Designing an antibody Fv against a bacterial KTSC domain-containing protein

Target sequence: MRRKPVNSASVRSIGWQDGTLEVEFVSGDVYQYFEVSEFTYAALVRSDSIGRFINTRIKPHHDFKEV

Starting design, with each chain numbered sequentially: VH: QVHLQQSGAELLRPGTSVKMSCKASGYTDDIYSMGWTKQRPGHGLEWIGDIFPEVGLGNYNEKFKGKATLTADKSSSTAYMQFSSLTSEDSAIYYCARDSEEYKTGTNMDYWGQGTSVTVSS VL: DIILTQDELSNPVTSGESVSISCRSSKSLLNSIGKNYLNWFLQRPGQSPQLLIYLASNRFSGVSDRFSGSGSGTDFTLEISRVKAEDVGVYYCQQSINDLLTFGGGTKLEIK

A model of the two together, with the target as the first chain:
Amino acid sequence: MRRKPVNSASVRSIGWQDGTLEVEFVSGDVYQYFEVSEFTYAALVRSDSIGRFINTRIKPHHDFKEV
Amino acid sequence: QVHLQQSGAELLRPGTSVKMSCKASGYTDDIYSMGWTKQRPGHGLEWIGDIFPEVGLGNYNEKFKGKATLTADKSSSTAYMQFSSLTSEDSAIYYCARDSEEYKTGTNMDYWGQGTSVTVSS
Amino acid sequence: DIILTQDELSNPVTSGESVSISCRSSKSLLNSIGKNYLNWFLQRPGQSPQLLIYLASNRFSGVSDRFSGSGSGTDFTLEISRVKAEDVGVYYCQQSINDLLTFGGGTKLEIK
Repeated sequence: MRRKPVNSASVRSIGWQDGTLEVEFVSGDVYQYFEVSEFTYAALVRSDSIGRFINTRIKPHHDFKEV
Repeated sequence: QVHLQQSGAELLRPGTSVKMSCKASGYTDDIYSMGWTKQRPGHGLEWIGDIFPEVGLGNYNEKFKGKATLTADKSSSTAYMQFSSLTSEDSAIYYCARDSEEYKTGTNMDYWGQGTSVTVSS
Repeated sequence: DIILTQDELSNPVTSGESVSISCRSSKSLLNSIGKNYLNWFLQRPGQSPQLLIYLASNRFSGVSDRFSGSGSGTDFTLEISRVKAEDVGVYYCQQSINDLLTFGGGTKLEIK
């Protein structure tokens, strides 16, 4: 999945395709979060803190896997 | 004990506007989406749109673009919906709904407010 | 753009019987990871809608095990066993597979 870099202390890059959000953390770990709407992704991209949005809105609400 | 409290009933004249509110309480998260629906008497449920209050970003059913405006005040945990150019077809009950903090339901309509009745007099 | 069609129940239901409510979608609600984005709501007379079933088959918090959902793709069913007076109301299906949410027209349940 294509990702774009972000300005975050914990997240290096994010991408979205067909309802799947892909997140590269600064640790090098890559996770996919499922059932993330395009609208939710647009809100994430616009958020003041991408890391906090992921920890607060994405992780608690979406199934995921490490890739 | 999550709760969505909506503003009271409105009686309005055609051609005016109305702004109704939905206040959330009992939630720990301030990053969520709030959905809005319309139900005319004797009709089913119709989705209007969603808003992320944290960023002020709204997503609208095409039918309601230019008619409905979704806003929010995140400091008071209150979402708003404004309807413009009211007609008798806008007479309905309007509901807000929000996702659960505990369940991965795939929708944002886990919990619903009590509804705001809008009547547009002829 | 996704149309959900719900059939009417032809007659009031006898208390204690089982009933099935159908929902058909104009497009598949099955996503690439195998989840069906179809939800069921109950609206009792004079009340707000309440979530019953999410992702086709999962009961929401506090929902009786008399309610069960099934189906995949375009055809879905809500089953209500041992129907009680408190089950009276209108049942709506809703799709949430994309950003443009839609509801079915509703199925009214009455008890004779």

Every structure and binding outcome described here comes from computer prediction, and none has been tested in the laboratory.

1. Q: What happens with heavy F52→W / heavy K104→S / light K35→Y?

A: The variant is expected to be a weaker binder, so the starting sequence remains the working design. There, heavy F52 lies against target F39, T40, A43, F53 and R57, heavy K104 contacts target P60 to H62, and both lysines form salt bridges with target D63. The variant cannot be placed reliably on the target, and no single mutation can be blamed.

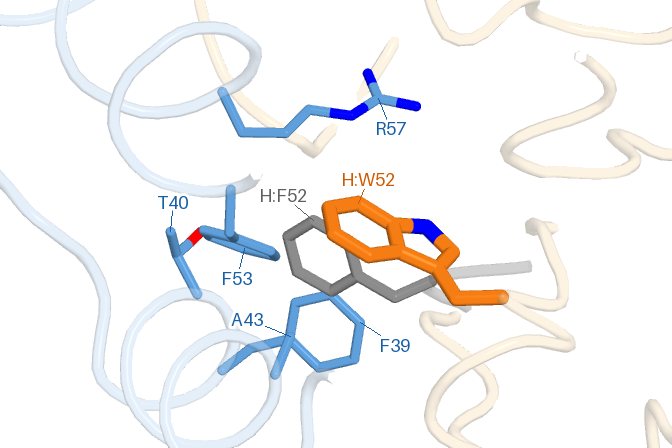
Heavy F52→W beside target F39, T40, A43, F53 and R57, with the old side chain gray, the new one orange and the target's residues blue. Throughout, dashed lines are the polar contacts of just the one model drawn; the text counts only contacts that most of the models share.

2. Q: How does heavy F52→W / heavy Y103→P / light K35→R fare?

A: Predicted affinity is higher, and this becomes the working design. Heavy W52 covers the same largely hydrophobic patch as phenylalanine, with a larger ring. Light R35 keeps the salt bridge to target D63 and adds one to E35, plausibly because its broad charged tip can reach both acids. Heavy P103 gives up a faint contact with target H61, and heavy K104 leaves target H62. The credit cannot be divided, but tryptophan clearly can be accommodated.

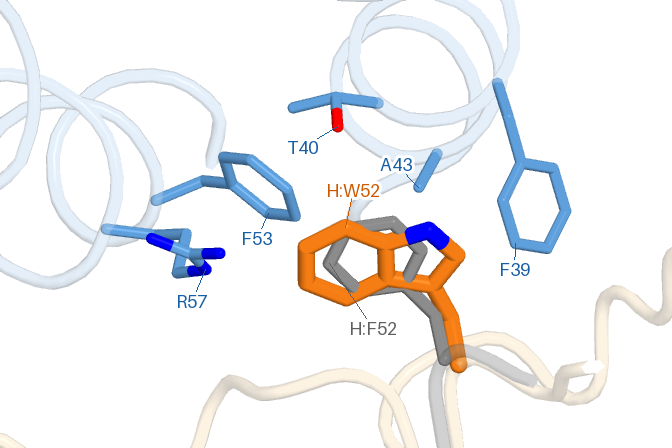
Heavy F52→W with target F39, T40, A43, F53 and R57.

3. Q: What does light Y37→W do?

A: It is predicted to be very damaging and is dropped. The tyrosine rests against target E35 and hydrogen-bonds to it, whereas the variant has no dependable binding pose. The wide indole may fit poorly here or fail to reach the acid with its donor.

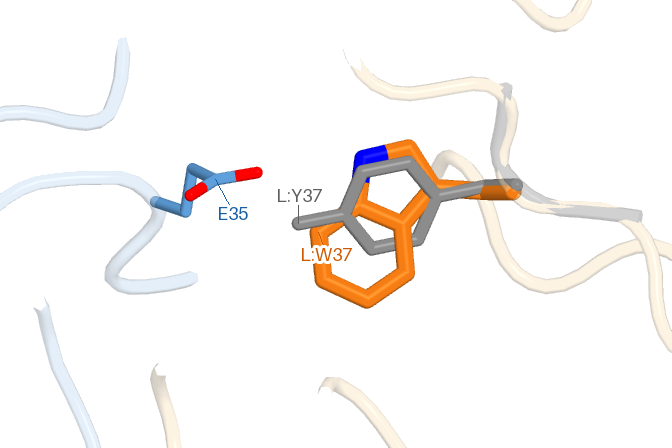
Light Y37→W near target E35, with the variant laid onto the earlier design's pose.

4. Q: What about heavy E102→D / heavy K104→S / heavy M109→T?

A: The calculation strongly disfavors it, and the working design stays. Heavy position 104 loses its contact with target H61, which D102 only grazes, and position 109 has no lasting target contact in either form. The pose shifts, and light R35 no longer lies against target E35. These CDR-H3 mutations may together reshape the loop.

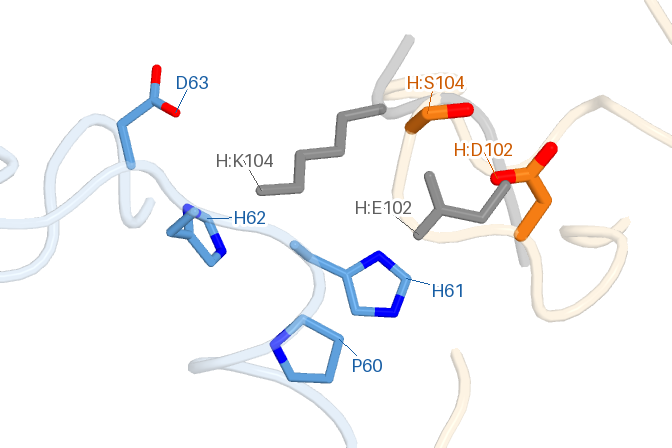
Heavy K104→S and E102→D with target P60, H61, H62 and D63.

5. Q: How does light D99→W turn out?

A: Predicted affinity is much lower, so aspartate stays. It hydrogen-bonds to target S37 and the backbone of F39, while also touching F39. With tryptophan, the binding pose becomes uncertain. This spot appears to suit a small hydrogen-bond acceptor better than a large ring.

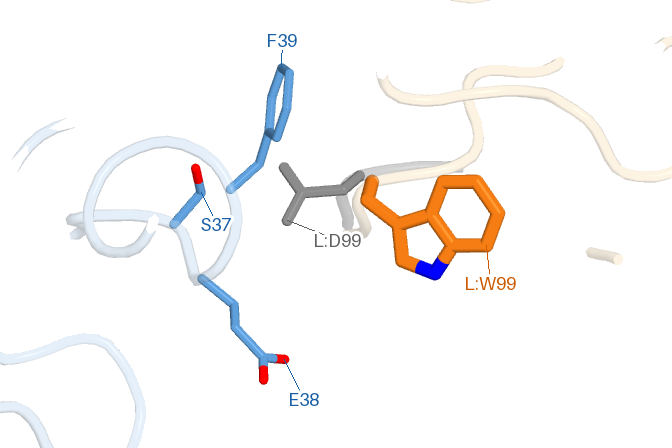
Light D99→W near target S37, E38 and F39, with the variant laid onto the earlier design's pose.

6. Q: What is the effect of heavy I31→L?

A: The variant is expected to be a far weaker binder and is set aside. The isoleucine nestles against target R52, F53 and T56, and no trustworthy complex emerges with leucine. The two are equally large and similarly hydrophobic, so the position of the branch probably matters.

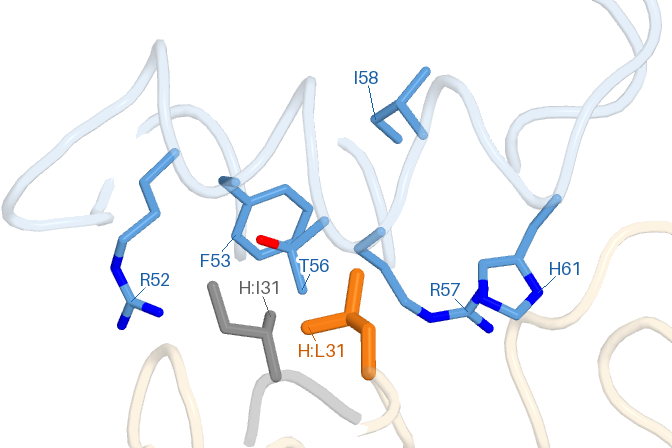
Heavy I31→L near target R52, F53, T56, R57, I58 and H61, with the variant laid onto the earlier design's pose.

7. Q: What follows from heavy P53→V?

A: It is predicted to be helpful and joins the working design. Neither residue holds a contact with the target, but neighboring heavy W52 gains a hydrogen bond to the backbone of target F39. Removing proline's constraint may let CDR-H2 seat the tryptophan better.

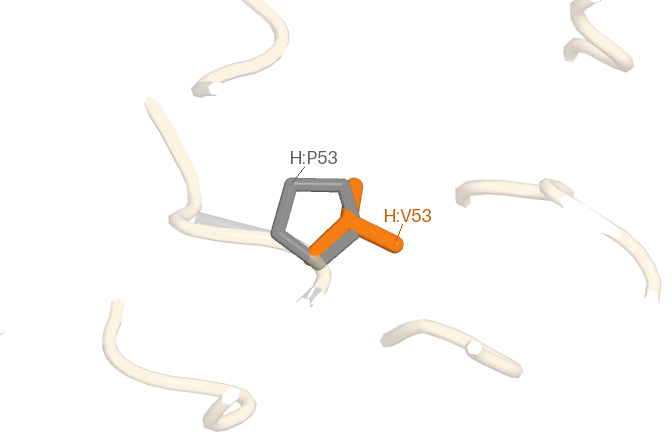
Close-up of heavy P53→V, with no target residue near enough to be drawn.

8. Q: What comes of heavy D110→A / light I33→L / light Y37→R?

A: The calculation favors the variant, and all three mutations are carried forward. Light R37 turns a hydrogen bond with target E35 into a salt bridge, a sensible match for this acidic patch. Light L33 stays on target F34 and trades E35 for D63, while heavy position 110 remains out of contact.

Elsewhere, heavy P103 meets target P60, heavy K104 forms a backbone hydrogen bond with it, and light N31 meets target E35. Light R35 loses E35, and light D99 loses its bond to the target F39 backbone. The gain cannot be assigned to one mutation.

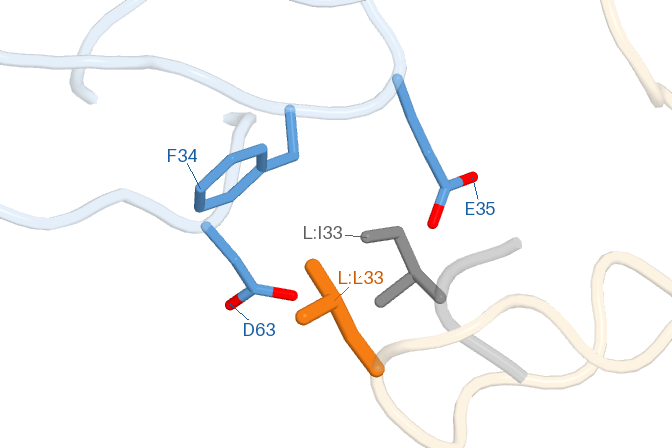
Light I33→L with target F34, E35 and D63.

9. Q: How does heavy E102→H compare?

A: It is predicted to be harmless, but brings no gain and is not kept. Both residues merely brush target H61. Small contacts come and go elsewhere, apparently balancing out.

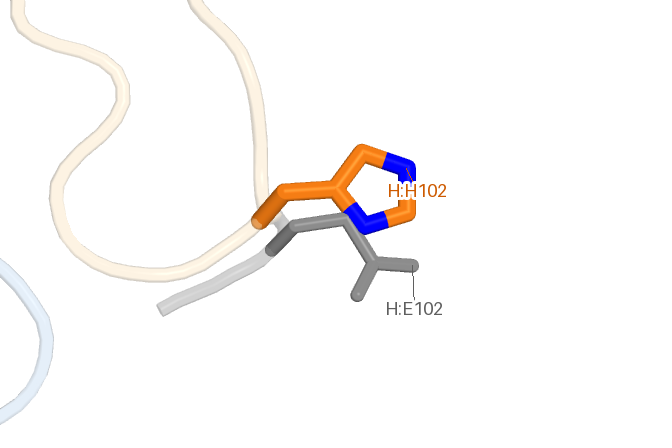
Close-up of heavy E102→H, with no target residue near enough to be drawn.

10. Q: What happens with heavy D29→L / heavy S33→F / heavy E54→R?

A: The combination is predicted to be very harmful and is discarded. In the working design, heavy D29 forms a salt bridge with target R52 and a hydrogen bond with T56. Heavy S33 skims target F39, and heavy E54 hydrogen-bonds to target S47 and the D48 backbone. The variant finds no reliable pose. Losing the acid at 29 or crowding position 33 could contribute, but neither is tested alone.

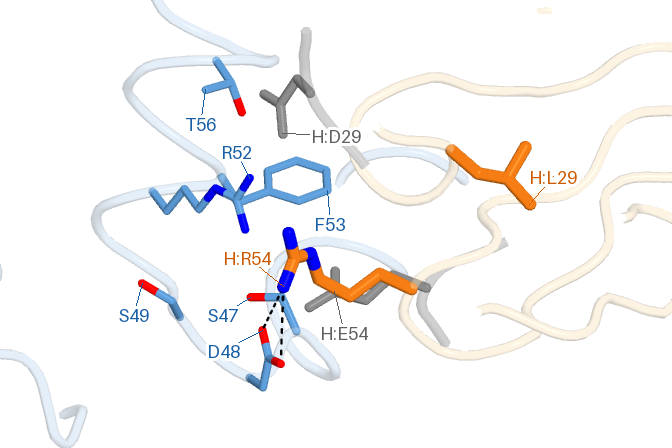
Heavy E54→R and D29→L with target S47, D48, S49, R52, F53 and T56.

11. Q: And heavy D29→W / heavy D30→Q / heavy I31→W?

A: Predicted affinity falls sharply, and the working design is unchanged. The mutations remove both aspartates that pair with target R52, along with the isoleucine lying against target R52, F53 and R57. The resulting complex is too uncertain to interpret, though lost charge pairing and added bulk are both plausible causes.

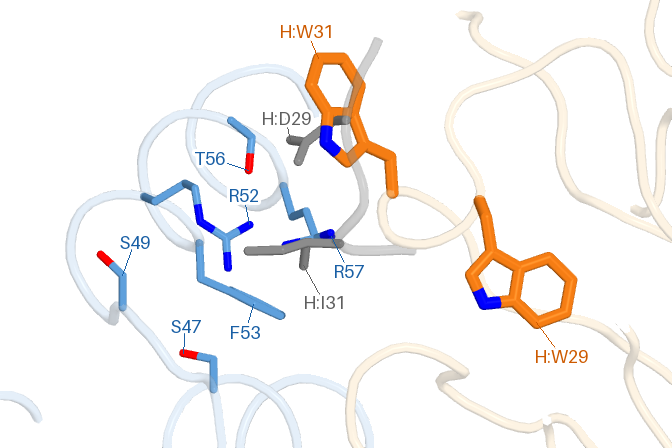
Heavy I31→W and D29→W with target S47, S49, R52, F53, T56 and R57.

12. Q: What does heavy K104→A do?

A: It is predicted to be tolerated, with no real change, and lysine is retained. Alanine loses the salt bridge to target D63 but keeps the backbone hydrogen bond to P60. The lysine's charge therefore seems dispensable here, which cautions against blaming its loss for variants 1 and 4.

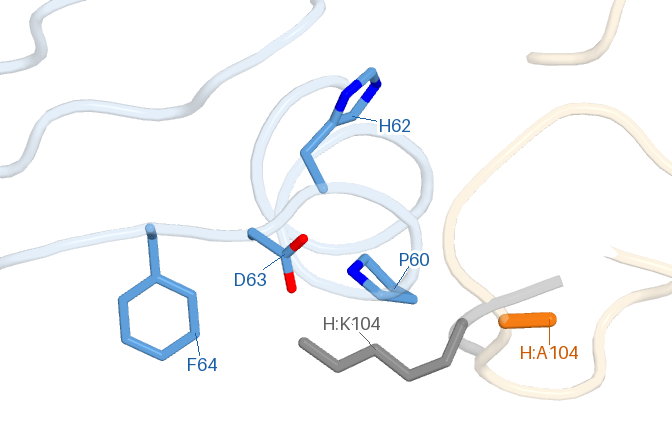
Heavy K104→A with target P60, H62, D63 and F64.

13. Q: How does light N98→P fare?

A: Predicted affinity is about the same, so it is not adopted. Proline sits more closely against target S37 than asparagine does, but the extra contact brings no evident benefit.

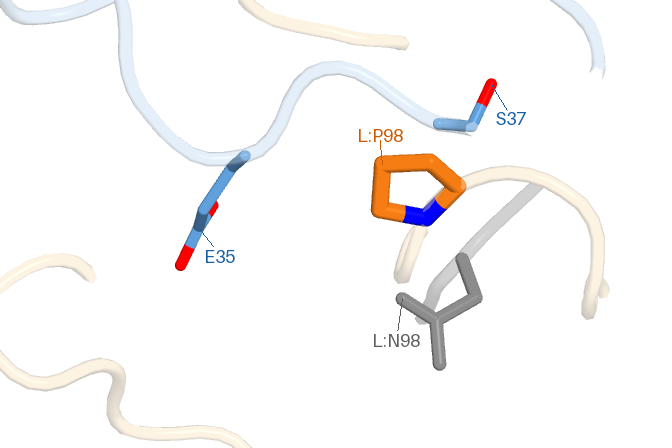
Light N98→P with target E35 and S37.

14. Q: What about heavy E54→R by itself?

A: The calculation neither favors nor disfavors it, and glutamate stays. Glutamate hydrogen-bonds to target S47 and the D48 backbone, but sits near D48's negative charge. Arginine gives up those bonds for a salt bridge with D48, and in turn approaches the positive target R52. Each charge seems to meet a drawback on this mixed surface. This mutation alone is thus unlikely to explain variant 10.

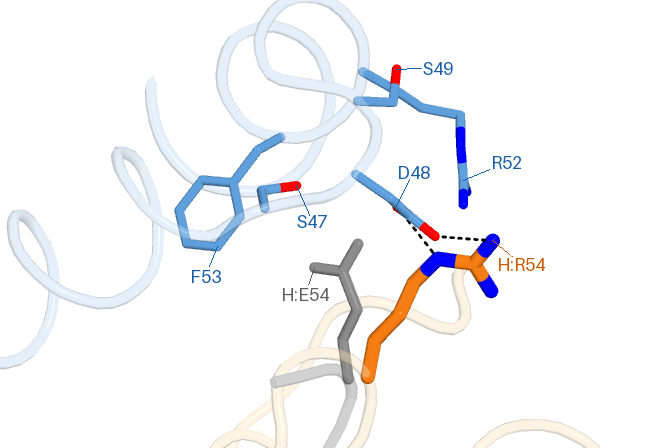
Heavy E54→R with target S47, D48, S49, R52 and F53.

15. Q: What results from heavy W52→D / heavy G106→H / light R35→V?

A: A much weaker binder is expected, and none of the mutations is kept. Aspartate puts a charge where the ring covers target F39, T40, A43, F53 and R57. Valine cannot reproduce light R35's salt bridge with target D63, and histidine adds bulk where glycine grazes target H61. Any of these might contribute, and no credible pose remains to tell them apart.

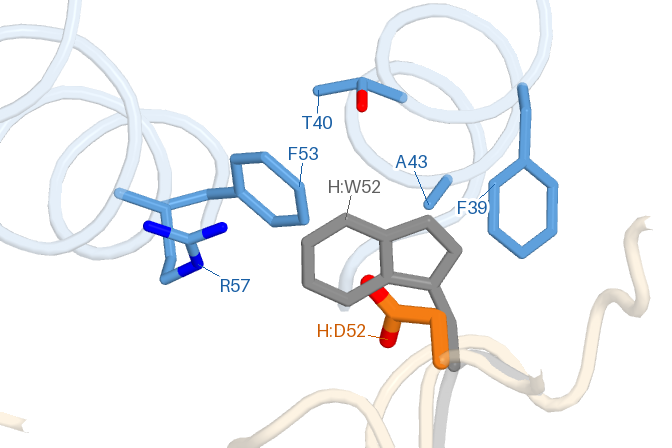
Heavy W52→D near target F39, T40, A43, F53 and R57, with the variant laid onto the earlier design's pose.

16. Q: What is the effect of light N98→T?

A: It is predicted to be advantageous and enters the working design. Threonine loses even the faint contact with target S37, so direct contacts do not explain the gain. Elsewhere, the heavy E102 backbone gains a hydrogen bond to target H61, heavy K104 meets H61, and light L33 moves from target D63 to E35. Heavy P103 and light N31 lie less closely against the target.

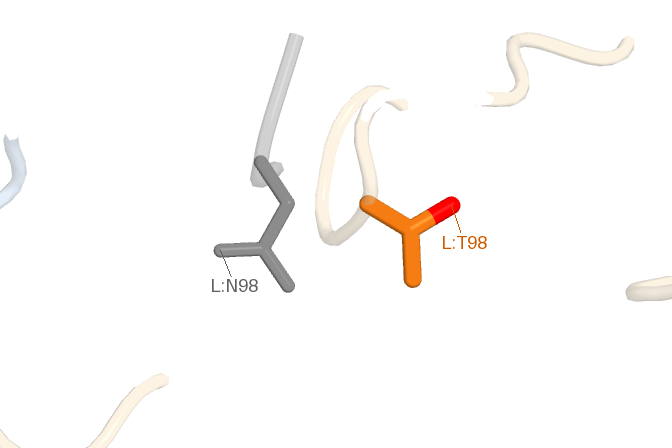
Close-up of light N98→T, with no target residue near enough to be drawn.

17. Q: How does heavy E54→M / heavy L57→R / heavy E102→F turn out?

A: It is strongly disfavored by the calculation and is dropped. Heavy L57 lies against target F39, A42, A43 and R46, while heavy E54 bonds to target S47 and D48, and the heavy E102 backbone to target H61. The variant cannot be positioned with confidence. Since positions 54 and 102 tolerate other substitutions, suspicion falls on placing arginine on a hydrophobic patch beside target R46, though this is not tested alone.

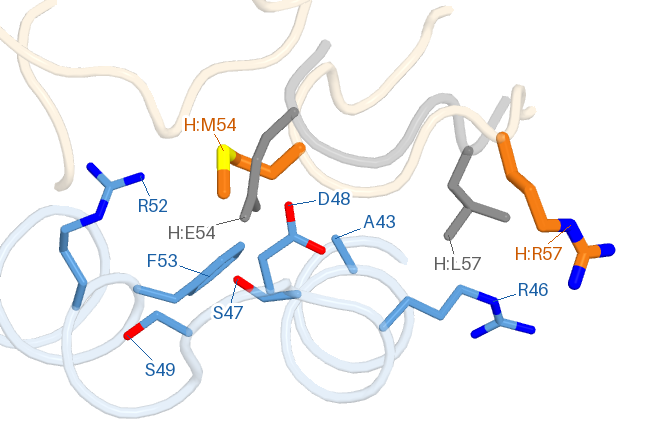
Heavy L57→R and E54→M near target A43, R46, S47, D48, S49, R52 and F53, with the variant laid onto the earlier design's pose.

18. Q: What happens with heavy P103→E / light N31→Y / light R35→K?

A: Predicted affinity is lower, so the working design stands. Light K35 bridges only to target D63, where arginine also reaches E35. Light Y31 touches target E35 without asparagine's hydrogen bond, and heavy E103 only skims target H61. Heavy E102 loses its backbone bond to H61. A new salt bridge from light R37 to target E35, and contact between heavy K104 and target P60, apparently do not compensate.

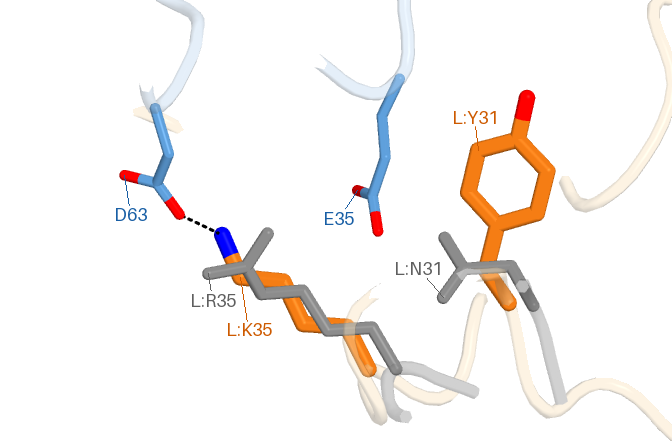
Light R35→K and N31→Y with target E35 and D63.

The best design overall is variant 16, expected to be a far stronger binder than the start, with a confidently modelled interface. It carries heavy F52→W / P53→V / Y103→P / D110→A and light I33→L / K35→R / Y37→R / N98→T.

Final design: VH: QVHLQQSGAELLRPGTSVKMSCKASGYTDDIYSMGWTKQRPGHGLEWIGDIWVEVGLGNYNEKFKGKATLTADKSSSTAYMQFSSLTSEDSAIYYCARDSEEPKTGTNMAYWGQGTSVTVSS VL: DIILTQDELSNPVTSGESVSISCRSSKSLLNSLGRNRLNWFLQRPGQSPQLLIYLASNRFSGVSDRFSGSGSGTDFTLEISRVKAEDVGVYYCQQSITDLLTFGGGTKLEIK

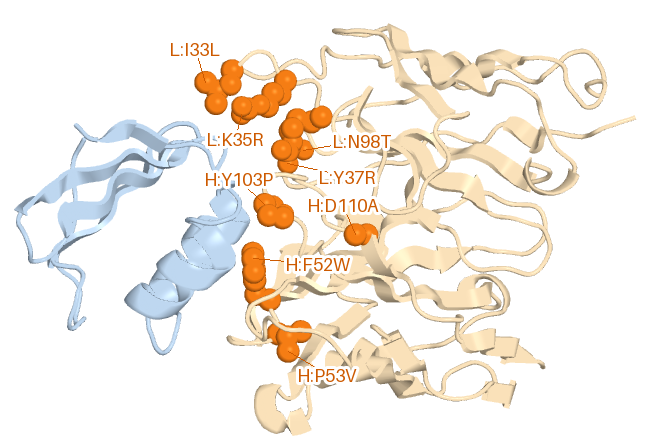
The whole final complex, with the target pale blue, the binder pale orange and the side chains that differ from the start as orange spheres.

Q: What does this target want from a binder?

A: The predictions favor hydrophobic cover for the target's helical face around F39, A43 and F53: a large aromatic at heavy 52, valine at heavy 55, leucine at heavy 57 and, specifically, isoleucine at heavy 31. Around this core, the favored designs match charges. Aspartates at heavy 30 and 99 meet target R52 and R57, and arginine at light 35 spans target E35 and D63. Hydrogen bonds come from light D99, a small acceptor facing target S37 and the F39 backbone, and from light N31, facing target E35.

Heavy 54, 102 and 104 each accept a substitution with little predicted change, and residues without direct contact, such as heavy V53 and light T98, can still help. The predictions argue against tryptophan at light 37 or 99 and leucine at heavy 31. Less certainly, since the evidence comes from combined mutations, they also argue against removing the CDR-H1 acids or putting charges at heavy 52 or 57.